The target was a DUF7344 domain-containing protein from Haloarculaceae.

Target sequence: MDGERGRREIERVLADRRRRYLLYCLHLHSTPQPLPDIADQVTVWETSDPATERLDERLEIYLSLYHDHLPELVEAGVVTYRQTEDDVDWDGRVTPERLDSRLERRLCEELDALLDAETCTFDCDDGGDIEP

Starting minibinder: SSEVGGFVIEIKRFHRIISGGYFAFFRVVDREDASDPEVPGRLVKVFLHPKKGSDETLAYIIFHTKDGEHSYVIVDVRSEEELLRIIAEAMQ

All structures and outcomes were computed rather than measured, with effects on binding judged from the interfaces of predicted complexes.

## I62T and H70E

The first variant made two substitutions in the starting design, the initial parent. Binder I62, on strand 5, lay against target L59, Y62 and L63, while binder H70, on strand 6, touched target L63 and hydrogen-bonded to H67. By the model, the variant was far less likely to bind, and no reliable pose emerged. A smaller polar residue and a charge probably suited this largely hydrophobic helix face poorly, though their effects were not separated.

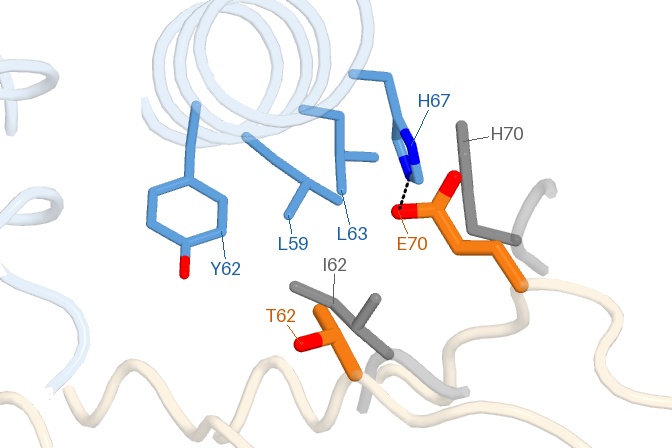
I62T and H70E with target L59, Y62, L63 and H67, old side chains in gray, new ones in orange and target residues in blue. Dashes in these pictures mark polar contacts in a single prediction; the text counts only contacts that most of the models share.

## F25Y

F25Y added a hydroxyl to a strand 3 ring that rested on target T84. It was predicted to be neutral and was not kept. The tyrosine retained that contact and hydrogen-bonded to the backbone of target Q83, perhaps gaining little over a bond to water.

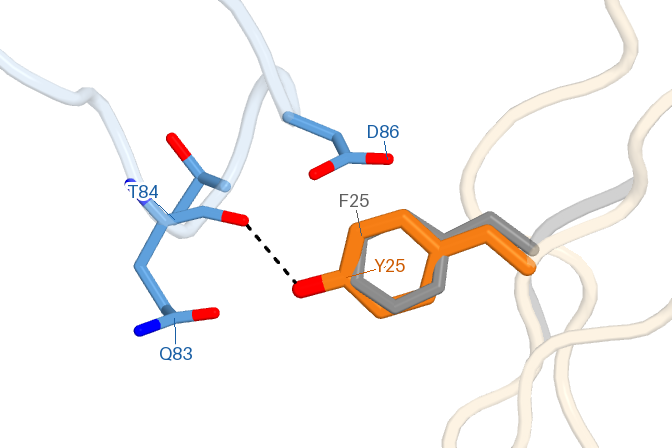
F25Y beside target Q83, T84 and D86.

## F23L

Leucine replaced binder F23, a strand 3 residue nestled against target P36, Y62 and D86. This was expected to reduce affinity sharply, and the binder could not be placed with confidence. Since leucine is also hydrophobic, the ring's size or flat shape seemed to matter.

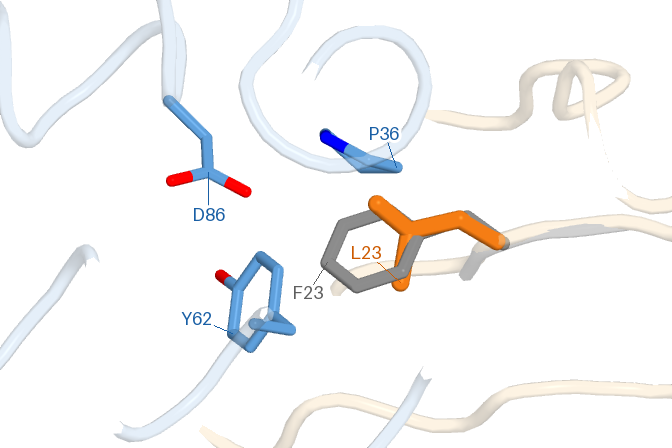
F23L laid onto the parent's pose, with target P36, Y62 and D86.

## F23T

The same ring, between target P36, Y62 and D86, was exchanged for threonine. The substitution was predicted to be strongly deleterious, leaving no dependable pose. A short, polar side chain probably could not span those residues.

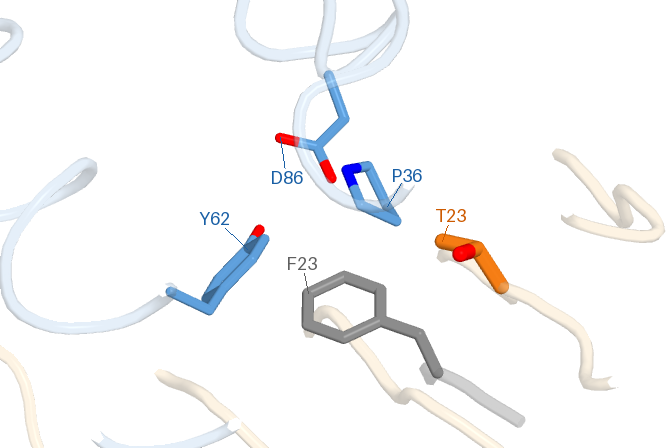
F23T with target P36, Y62 and D86.

## I18M and F47M

Methionine replaced both binder I18, a loop residue touching target D37 and F122, and binder F47, which reached from strand 4 to target P36, R58, L59 and Y62. The modelled interaction became much weaker. M18 stayed on target D37, but M47 kept only Y62, and binder I17 and G20 lost contact with target R58. Removal of the central ring was the likelier cause, although neither substitution was tested alone.

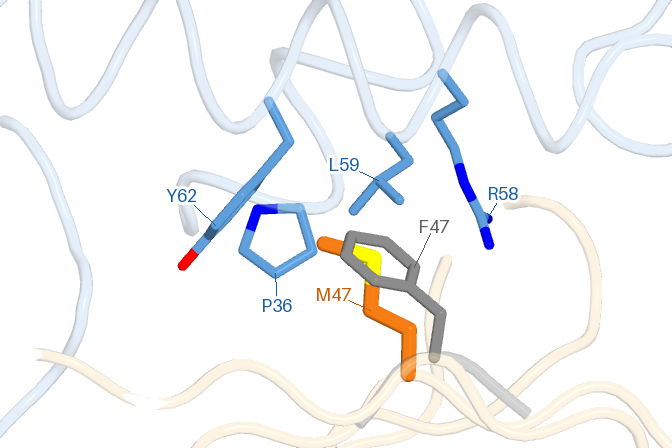
F47M among target P36, R58, L59 and Y62.

## D30P

Binder D30, on strand 3, had no consistent target contact before its change to proline. Predicted binding was essentially unchanged, and the starting design remained the parent. Proline made no lasting contact either, as expected away from the interface.

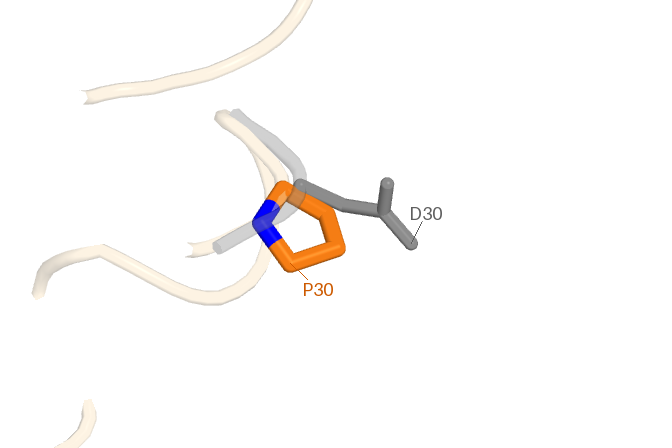
D30P, with no target residue near enough to be drawn.

## Y60M and H70L

Binder Y60, on strand 5, lay against target L55 and L59 and hydrogen-bonded to D56, while binder H70 met target L63 and H67. Together, Y60M and H70L were expected to enhance affinity, and this variant became the parent.

M60 kept the two target leucines without the hydrogen bond. L70 touched target Y66 as well as L63 and H67, and binder I74 now reached target L59. Better nonpolar packing along the helix was a plausible explanation, but the credit belonged to the pair.

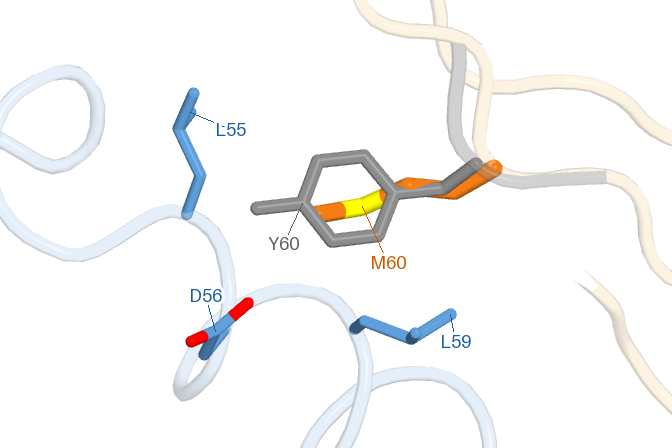
Y60M beside target L55, D56 and L59.

## H15K

In the new parent, binder H15 on strand 2 only grazed target P34, P36 and D37. With lysine there, the design was less likely to bind, by the model, even though K15 formed a salt bridge with target D37. The charge pair may not have repaid the cost of desolvating and ordering a flexible side chain.

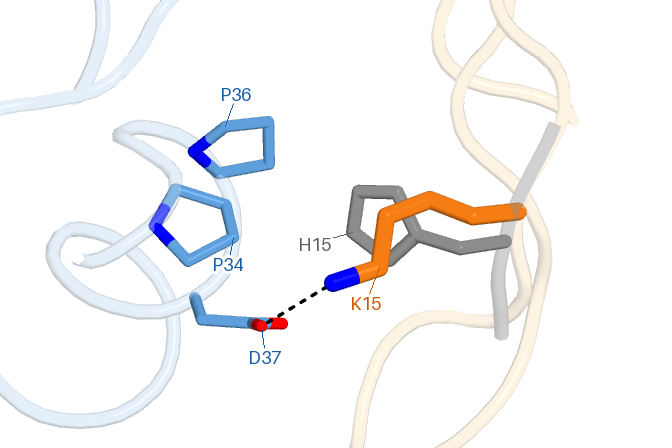
H15K near target P34, P36 and D37.

## F23M and F25R

This variant replaced two strand 3 rings: F23, against target P36, Y62 and D86, and F25, against target T84 and E85. The combination was predicted to be highly deleterious. M23 retained only target P36, whereas R25 touched target P34, E85 and D86 and bonded to the E85 backbone. The earlier single substitutions pointed toward position 23 as the cause, without clearing the arginine.

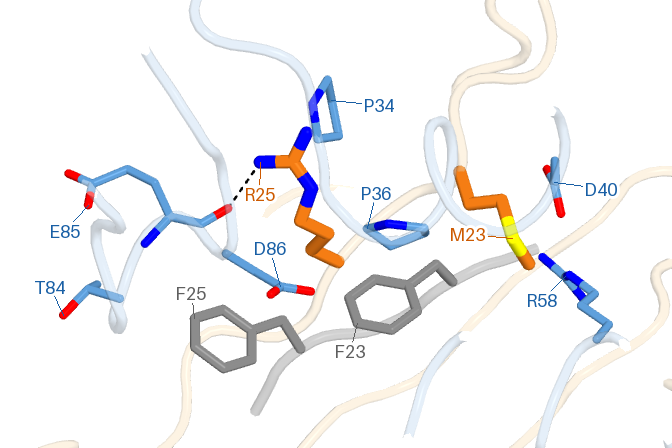
F23M and F25R with target residues including P34, P36, E85 and D86.

## M60Q

Binder M60, lying on target L55 and L59, was changed to glutamine, which is similar in length but polar. The modelled interaction grew stronger, and M60Q was carried forward. Q60 still leaned on target L59 and added a hydrogen bond to the L55 backbone. The amide may have anchored this strand to the helix, though contacts also shifted elsewhere: binder H15 bonded to target D37, and binder F23 eased away from target Y62 and D86.

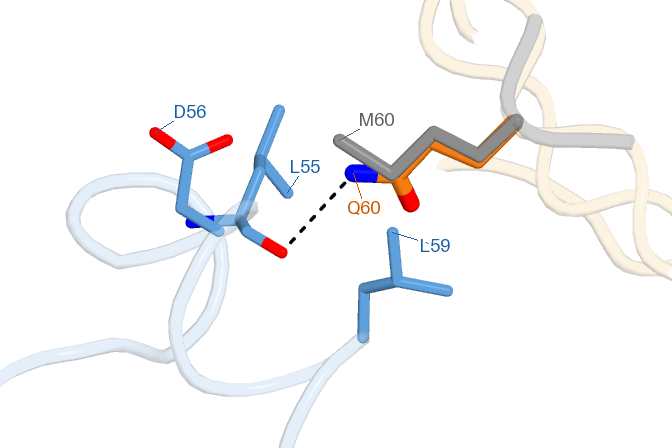
M60Q beside target L55, D56 and L59.

## H49Y

Tyrosine took the place of binder H49, a strand 4 residue in contact with target T52 and L55. A large reduction in affinity was predicted. Y49 kept target L55 and hydrogen-bonded to R58 but left T52, while binder R13, H15 and I17 lost contacts with target E85, D37 and D40, respectively. The longer ring may have nudged the whole sheet out of position.

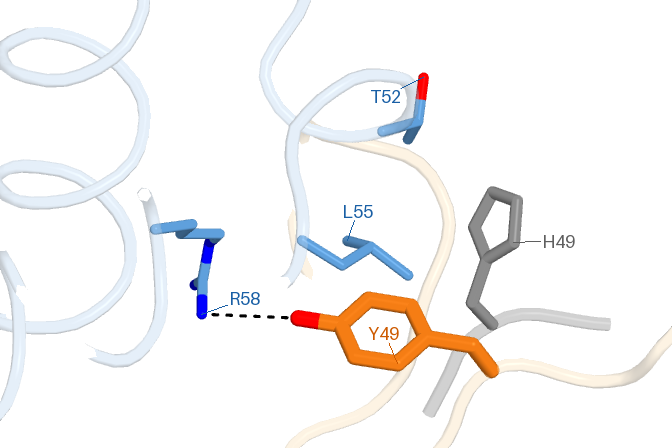
H49Y with target T52, L55 and R58.

## G21D and F25V

On strand 3, binder G21 had no persistent target contact, and F25 lay along target T84, E85 and D86. Changing them to aspartate and valine was predicted to be beneficial, and both entered the parent.

D21 formed a salt bridge with target R58, whereas V25 only brushed target T84 and D86. Binder K12 also gained contact with target T84, and binder I17 with target P36. Pairing with the arginine seemed the likeliest source of the gain, but the smaller valine may have helped the sheet settle.

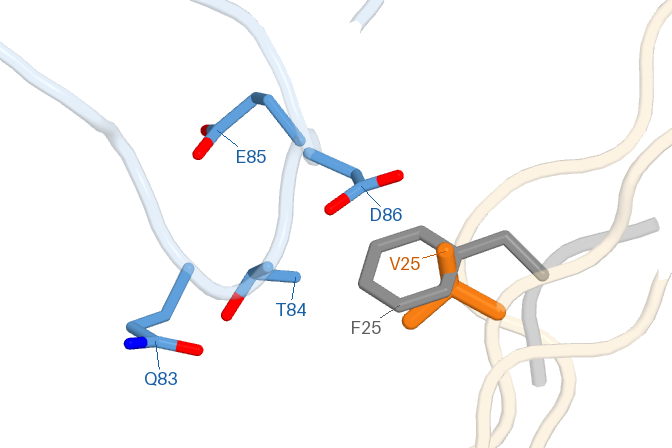
F25V near target Q83, T84, E85 and D86.

## F23Y

Binder F23, which in this parent touched target P36, Y62 and D86, became tyrosine. By the model, binding was about as likely as before, so phenylalanine stayed. Y23 rested on target P36 and D86 and hydrogen-bonded to Y62 and D86. Set beside leucine and threonine, this suggested that the aromatic ring mattered and the hydroxyl added little.

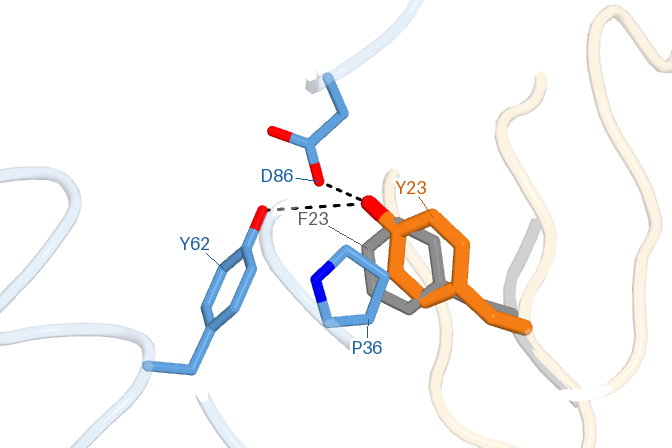
F23Y among target P36, Y62 and D86.

## V25I and L58E

Two lightly engaged binder residues were substituted: V25, near target T84 and D86, and L58, on strand 5 near target L55. The pair was predicted to be neutral and was not adopted. I25 only skimmed target T84, E85 and D86. E58 came close to the like charge of target D56, perhaps tolerated because water can screen charges at an interface edge.

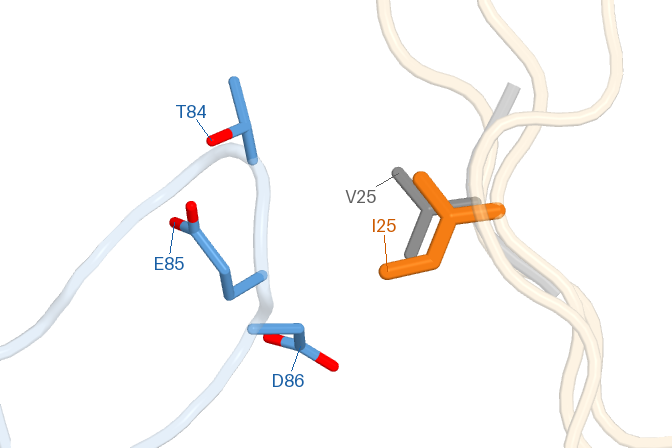
V25I beside target T84, E85 and D86.

## D21K and K45H

D21K reversed the charge paired with target R58. K45H shortened a strand 4 residue that hydrogen-bonded to target Y81 and Q83 and formed a salt bridge with D86. The modelled interaction weakened greatly. K21 now lay on target T52, and H45 bonded to target Y62 and touched Y66. Losing both salt bridges probably outweighed these contacts, though each substitution's share was unknown.

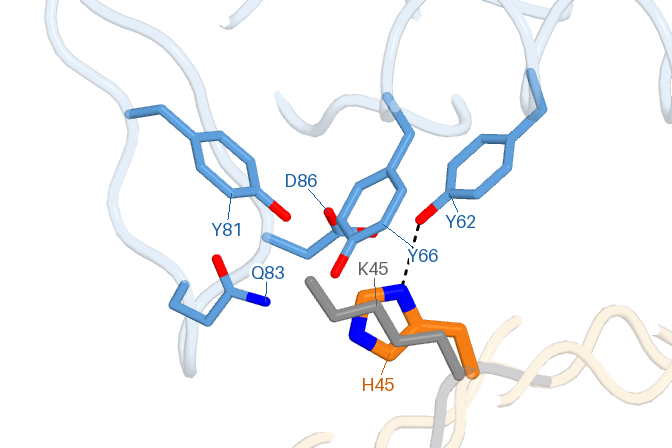
K45H with target Y62, Y66, Y81, Q83 and D86.

## I17N and Q60M

Binder I17, on strand 2 against target P36, D37 and D40, became asparagine, while binder Q60, bonded to the target L55 backbone, returned to methionine. Little change in affinity was expected, and the parent was retained. N17 made only glancing contacts, and M60 again covered target L55 and L59. Given the earlier preference for glutamine, N17 may have compensated, or the amide may have mattered less in this parent; the contacts did not settle it.

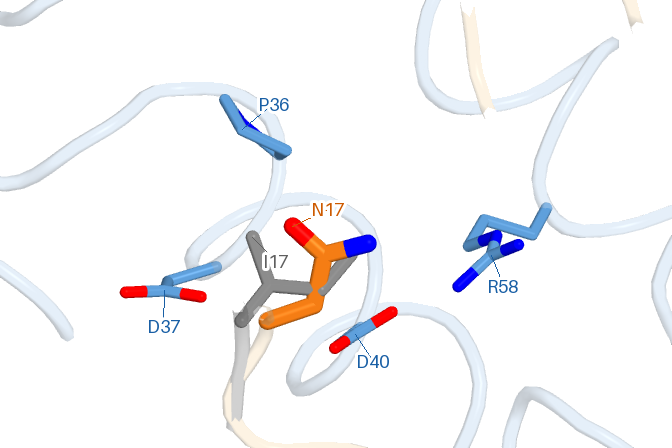
I17N near target P36, D37, D40 and R58.

## Y72H and I74T

On strand 6, binder Y72 touched target L59 and L63, and binder I74 touched target L59. Histidine and threonine in their places left the modelled interaction about as strong, and were not carried forward. H72 kept both leucine contacts, while T74 scarcely reached target L59, suggesting that hydrophobic bulk was not critical at this edge.

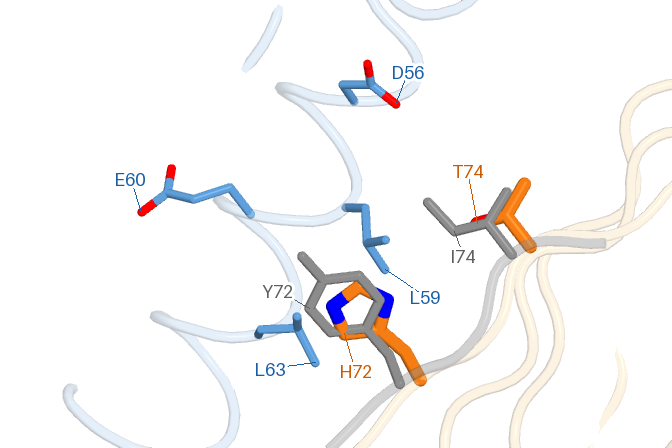
Y72H and I74T with target D56, L59, E60 and L63.

## What the predictions favored

The best design was the G21D and F25V variant, which also carried Y60Q and H70L relative to the start. Its interface was confidently predicted, and by the model it was far more likely to bind than the starting design.

Final sequence: SSEVGGFVIEIKRFHRIISGDYFAVFRVVDREDASDPEVPGRLVKVFLHPKKGSDETLAQIIFHTKDGELSYVIVDVRSEEELLRIIAEAMQ

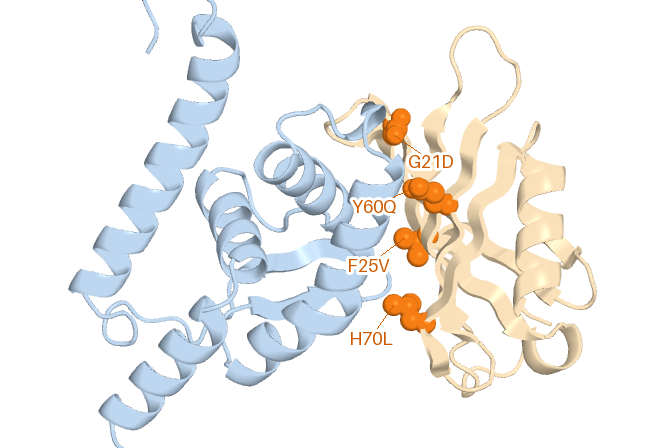
The final complex, with the target in pale blue, the binder in pale orange and side chains that differ from the start as orange spheres.

The predictions favored an aromatic center facing target P36 and Y62: phenylalanine or tyrosine at binder position 23 and, on less direct evidence, phenylalanine at 47. Beside it, nonpolar binder I62 and L70 suited the target helix from L59 to H67. Among the surrounding polar contacts, the preferred designs paired binder D21 with target R58, binder K45 with target D86, and binder Q60 with the target L55 backbone. The evidence for positions 21, 45, 47, 62 and 70 came only from paired substitutions.

Binder positions 17, 25, 30, 58, 72 and 74 appeared more permissive, whereas histidine was preferred to lysine at 15 and strongly preferred to tyrosine at 49. The predictions argued against removing the central rings, making positions 62 and 70 polar together, or giving up both salt bridges. A new hydrogen bond or charge pair did not by itself ensure better predicted binding, especially where existing packing was lost.